Designing a nanobody against a Knr4/Smi1-like protein

The starting design is a 117-residue nanobody (VHH), modelled against a Knr4/Smi1-like domain-containing protein from Gammaproteobacteria. It sits mainly along a helix near the target's C-terminus.

Target sequence: MEEFEIKIPSDIQIADAQKKLGFRFPKEYVAFIKSGYDLGDAPLEALEIVDPPSYADIYEALESARKFYDLPAELLPICEDSSDYYCINDKGEVVFWSHNGITDEKWENVAIWRNHIVLEAGE

Starting design: QLQLVESGGGLVQAGGSLRLSCTASGSAYIMGWFRQGPGKEREFVASIDVPGGTTYYVDSVKGRFTISRDNAKNTLYLQMNSLKSEDTAVYYCAAAVRLGGGLRSHWGKGTRVTVSS

Numbering is sequential along each chain, without an antibody scheme. Binder Ile30, Phe34, Ala94 and Ser105 gather around target Leu119, while binder Ser47 and Asp49 hydrogen-bond to target Asn115. Aromatic packing and salt bridges extend the interface. Every structure and every change in binding described here is computed, and none has been confirmed by measurement. Each variant edits the current lead, the best binder so far.

1. Binder Ser105 rests against target Leu119 and hydrogen-bonds to the target backbone at Leu119 and Gly122. True or false: p.Ser105Ala would outperform the starting design. Prediction: false, the two would tie, so serine stays. Alanine loses the hydrogen bonds but still touches target Leu119, which binder Trp107 now also leans on. That packing may offset the loss.

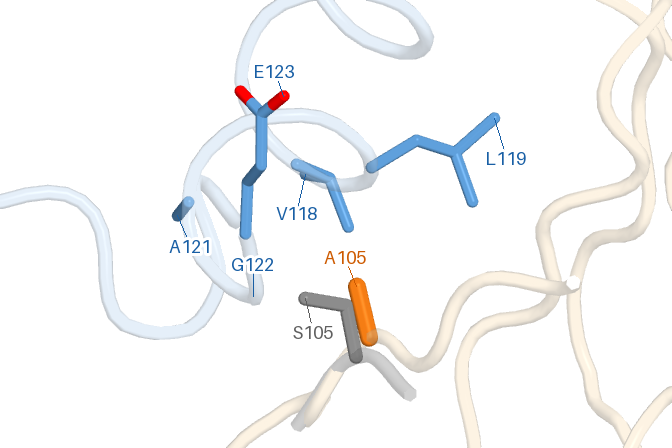
The p.Ser105Ala edit, with the old side chain in gray, the new one in orange and target residues, including Leu119 and Gly122, in blue. In every panel, a dashed line is a polar contact in that particular model; the text counts only contacts that most of the models share.

2. The edit p.Ser105Asp replaces the same hydrogen-bonding serine with an acid. Is this variant the better binder? Prediction: no, it is worse. No reliable bound arrangement emerges, but a carboxylate plausibly sits poorly beside a leucine and backbone carbonyls, to which it cannot donate hydrogen bonds.

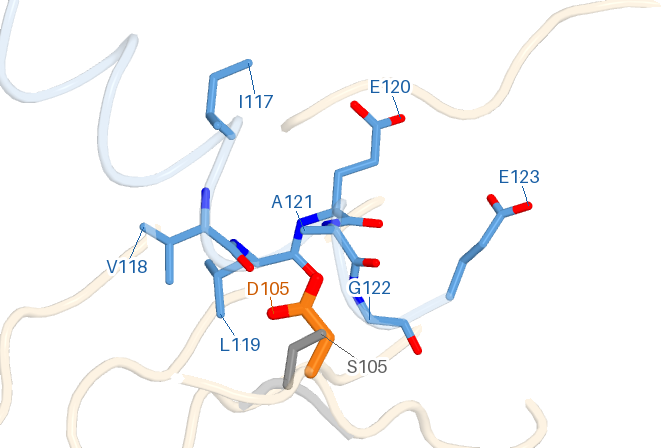
The p.Ser105Asp variant laid onto the current lead's pose, near target Val118, Leu119 and Gly122.

3. Binder Tyr56 lies against target Ala111 and Ile112. How does p.Tyr56Trp alter recognition of the target? Prediction: recognition worsens. The variant cannot be placed with confidence, so we can only infer that the larger double ring fits this patch of helix less well.

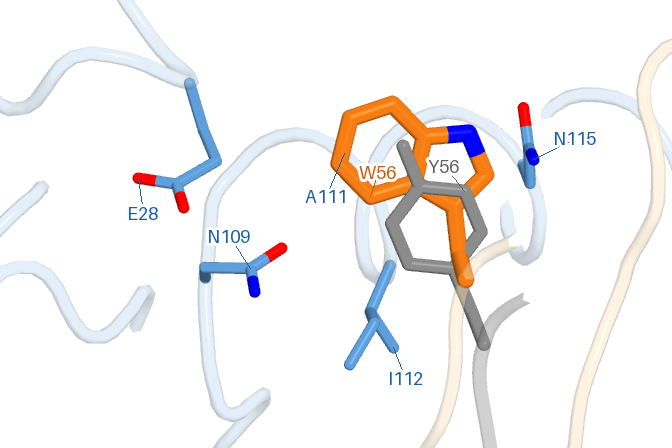
The p.Tyr56Trp edit beside target Ala111, Ile112 and Asn115.

4. Binder Gly32 only grazes target Leu119. What does p.Gly32Asp do to binding? Prediction: it weakens binding. The new contacts are uncertain. Glycine probably leaves room for the target's leucine, whereas aspartate brings both bulk and charge to a hydrophobic spot.

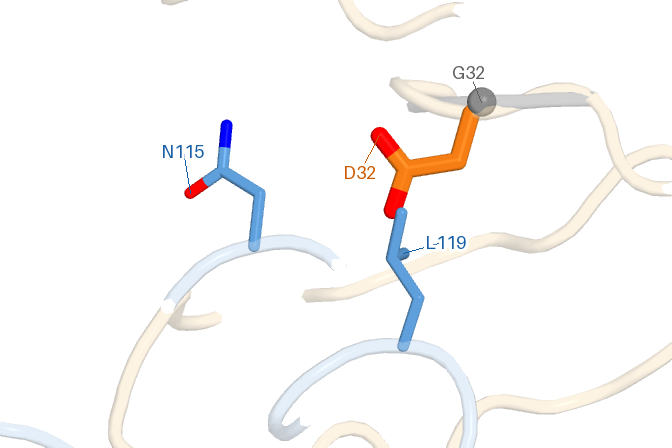
The p.Gly32Asp variant superimposed on the current lead's pose, with target Asn115 and Leu119.

5. Binder Leu103 nestles against target Asp38 and Val118. True or false: p.Leu103Ile would outperform the current lead. Prediction: false, it would underperform. The model settles on no dependable pose. Isoleucine matches leucine in size but branches closer to the backbone, which suggests that shape matters here.

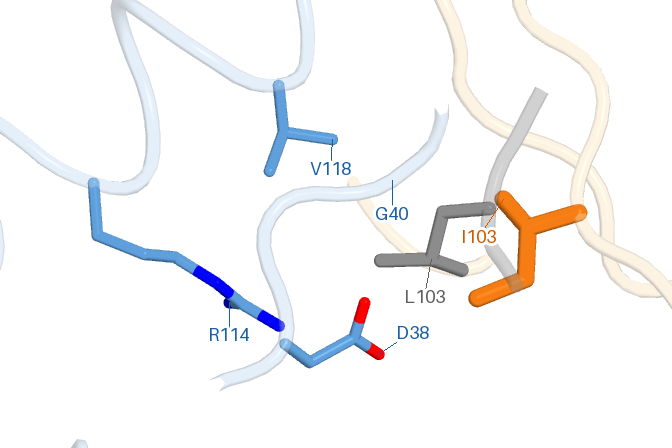
The p.Leu103Ile variant overlaid on the current lead's pose, near target Asp38, Arg114 and Val118.

6. Binder Gly102 makes no consistent contact with the target. Is the p.Gly102Arg variant the better binder? Prediction: yes, it is better, and it becomes the current lead. Arginine forms a salt bridge with target Asp41, and binder Trp107 gains packing against target Leu119. A long, positive side chain probably suits the acidic target loop within its reach.

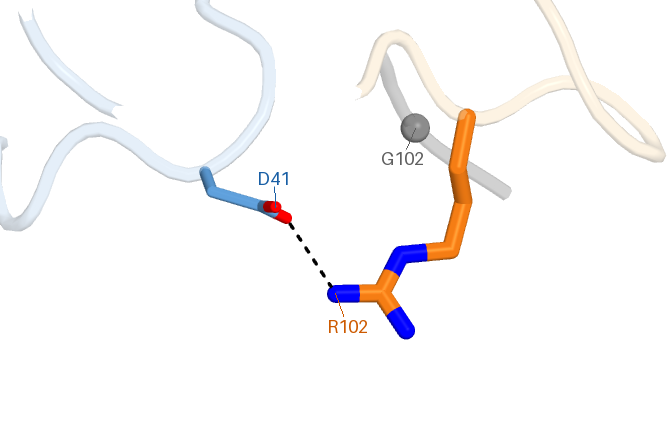
The p.Gly102Arg edit with target Asp41.

7. Return to binder Leu103, set against target Asp38 and Val118. How does p.Leu103Trp alter recognition? Prediction: recognition worsens greatly. No convincing complex results. Tryptophan is probably too bulky, and together with the isoleucine result this points to a space closely fitted to leucine.

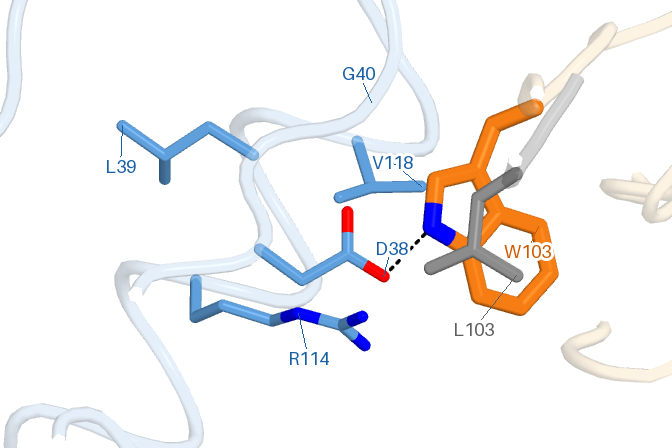
The p.Leu103Trp edit among target Asp38, Gly40, Arg114 and Val118.

8. Binder Arg104 just brushes target Asp41. What does p.Arg104Lys do to binding? Prediction: nothing notable; binding holds steady, and arginine stays. Lysine does form a salt bridge with target Asp41. Both side chains are positive, so the overall attraction to this loop may change little.

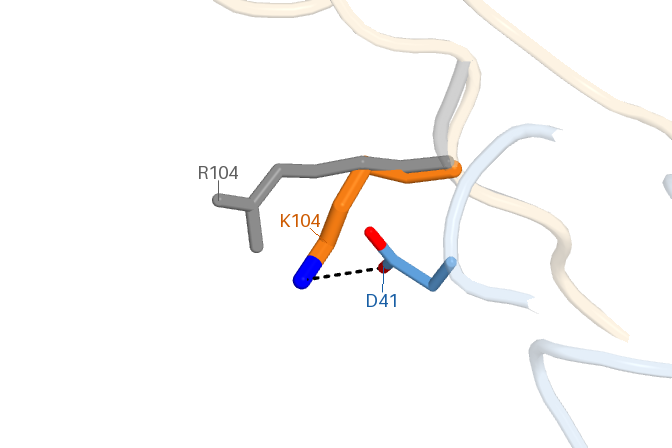
The p.Arg104Lys edit with target Asp41.

9. In the current lead, binder Ser105 touches target Leu119 and hydrogen-bonds to the target backbone at Val118, Leu119 and Gly122. True or false: p.Ser105Tyr would bind better. Prediction: false, it would bind far worse. Its placement is unresolved, but an aromatic ring probably cannot fit where serine tucks against the end of the helix.

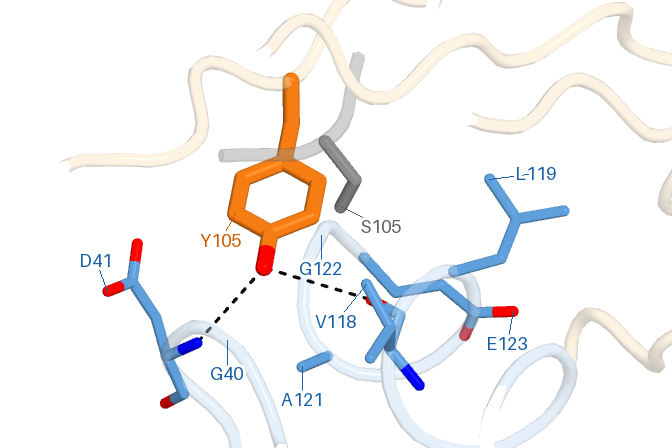
The p.Ser105Tyr edit near target Val118, Leu119 and Gly122.

10. Binder Tyr29 has no lasting contact with the target. Is the p.Tyr29Asp variant the better binder? Prediction: yes, it is better, and the edit joins p.Gly102Arg in the current lead. Aspartate finds no regular partner either, and binder Trp107 loses its packing against target Leu119. The contacts do not explain this gain.

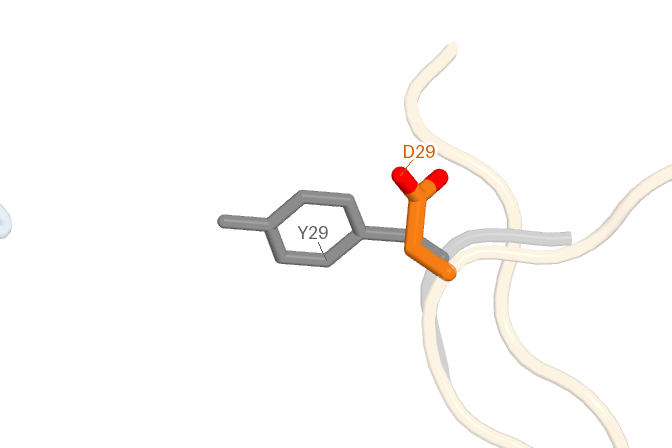
The p.Tyr29Asp edit, with no target residue close enough to be drawn.

11. Binder Arg98 forms a salt bridge with target Asp38 but also lies near the positive target Arg114. How does p.Arg98Lys alter recognition? Prediction: recognition improves, and the edit is carried forward. Lysine keeps the salt bridge without the close approach to target Arg114, so it likely preserves the attraction while easing a repulsion.

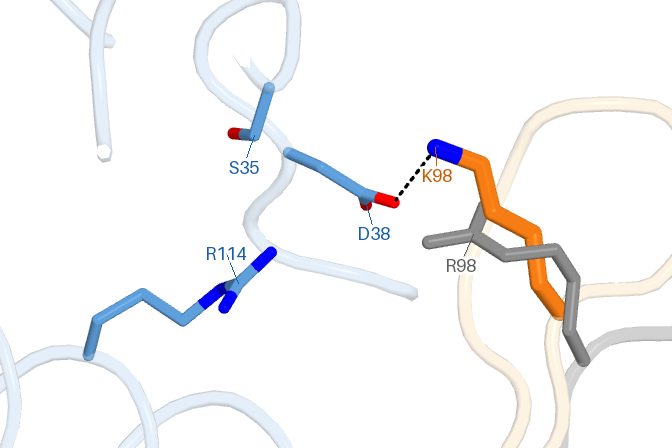
The p.Arg98Lys edit with target Ser35, Asp38 and Arg114.

12. Binder Asp49 hydrogen-bonds to target Asn115. What does p.Asp49Leu do to binding? Prediction: it weakens binding sharply. There is no trustworthy pose to inspect. Leucine's side chain cannot hydrogen-bond, so the edit probably deprives the target's amide of an important polar partner.

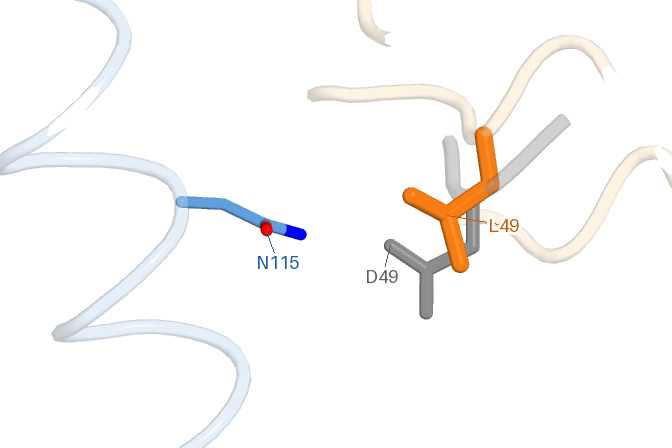
The p.Asp49Leu edit with target Asn115.

13. Binder Tyr56 still covers target Ala111 and Ile112. True or false: p.Tyr56Leu would outperform the current lead. Prediction: false, it would fall far short. The bound geometry is uncertain. Since tryptophan also loses ground, hydrophobicity alone seems insufficient, and this patch may favor a flat ring of tyrosine's size.

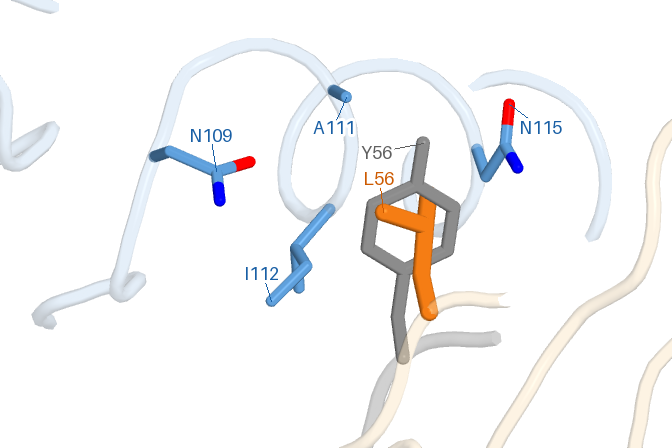
The p.Tyr56Leu edit beside target Ala111, Ile112 and Asn115.

14. Binder Ser105 now hydrogen-bonds to the target backbone at Leu119 and Gly122, and still rests on that leucine. Does p.Ser105Ala give the better binder in this updated background? Prediction: no, the two are comparable, and serine stays. Alanine again keeps only the packing. Given the aspartate and tyrosine results, being small and uncharged appears to matter more here than hydrogen bonding.

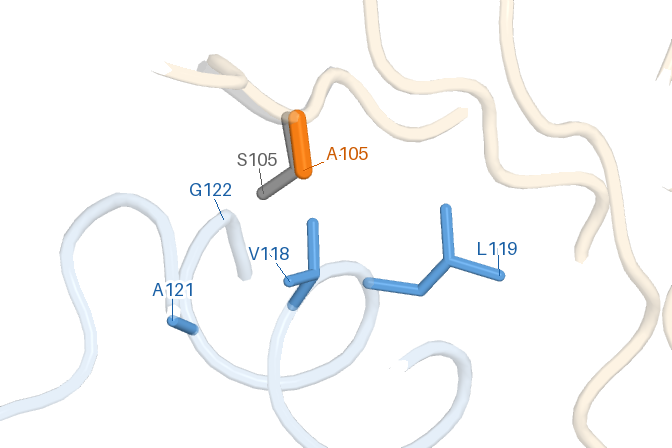
The p.Ser105Ala edit with target Val118, Leu119, Ala121 and Gly122.

15. Binder Ala94 sits against target Leu119. How does p.Ala94Ser alter recognition? Prediction: recognition improves, and this variant becomes the current lead. Serine keeps the packing and hydrogen-bonds to the backbone of target Leu119. Binder Ser105 and Trp107 give up their bonds to that residue and gain bonds to the target backbone at Val118 and Gly122, respectively. The tryptophan also gains packing against target Glu120. The benefit may come from the added hydroxyl, the rearranged network or both.

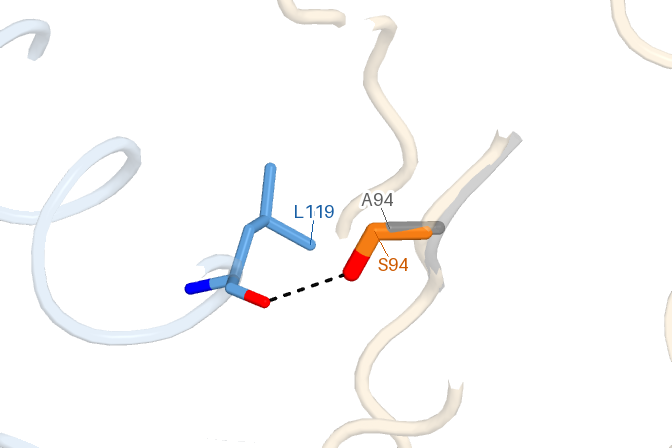
The p.Ala94Ser edit with target Leu119.

16. Binder Ile30 presses against target Asn115 and Leu119. What does p.Ile30Thr do to binding? Prediction: it weakens binding greatly. Threonine keeps contact with target Leu119 but loses target Asn115, and binder Ser105 stops packing against the leucine. The smaller, more polar side chain probably leaves the middle of the interface poorly filled.

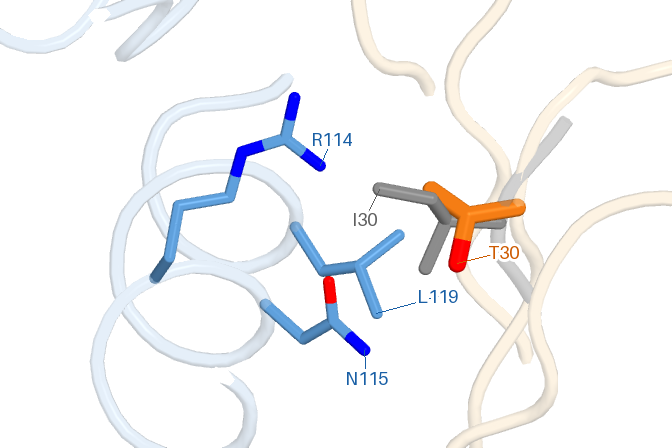
The p.Ile30Thr edit with target Arg114, Asn115 and Leu119.

17. Consider binder Tyr56 again, lying on target Ala111 and Ile112. True or false: p.Tyr56Glu would outperform the current lead. Prediction: false, it would do far worse. Glutamate still touches target Ile112, but loses target Ala111 and approaches the like-charged target Glu108. Binder Phe34, Phe44 and Ser47 lose their contacts with target His116, Ile112 and Asn115, respectively. Removing the ring and adding repulsion probably loosens the fit along the helix.

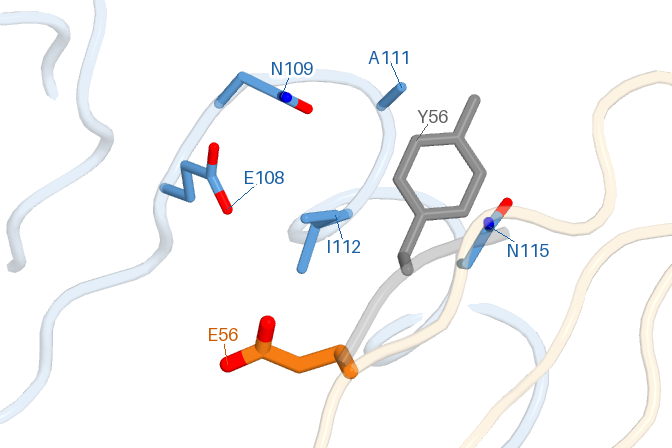
The p.Tyr56Glu edit near target Glu108, Ala111, Ile112 and Asn115.

The best design overall is p.Tyr29Asp/p.Ala94Ser/p.Arg98Lys/p.Gly102Arg. It is predicted to bind far better than the starting design, and its interface is modelled with confidence.

Final design: QLQLVESGGGLVQAGGSLRLSCTASGSADIMGWFRQGPGKEREFVASIDVPGGTTYYVDSVKGRFTISRDNAKNTLYLQMNSLKSEDTAVYYCSAAVKLGGRLRSHWGKGTRVTVSS

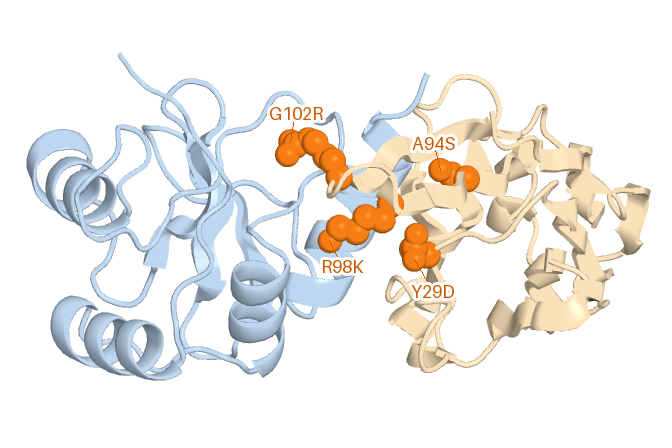
The whole final complex, with the target in pale blue, the binder in pale orange and the side chains that differ from the start as orange spheres.

So what does this target want from a binder? Along its helix, the predictions favor closely fitted hydrophobic side chains. Binder Ile30 and Phe34 meet target Leu119, binder Phe44 and Tyr56 cover target Ile112, and binder Leu103 lies against target Val118. They also favor well-placed polar groups, with binder Asp49 facing target Asn115 and binder Ser94 reaching the backbone of target Leu119.

Toward the target's acidic loop, the predictions favor positive charge. In the final model, binder Lys98 pairs with target Asp38 and binder Arg104 with target Asp41, while binder Arg102 now hydrogen-bonds to the backbone of target Gly40. Aspartate is also preferred to tyrosine at binder position 29, for reasons that remain unclear.

The predictions argue against aspartate in place of binder Gly32, a bulky or acidic replacement for binder Ser105, a smaller polar one for binder Ile30, and a hydrophobic one for binder Asp49. They favor keeping binder Tyr56 and Leu103, where even chemically similar substitutes are expected to weaken binding.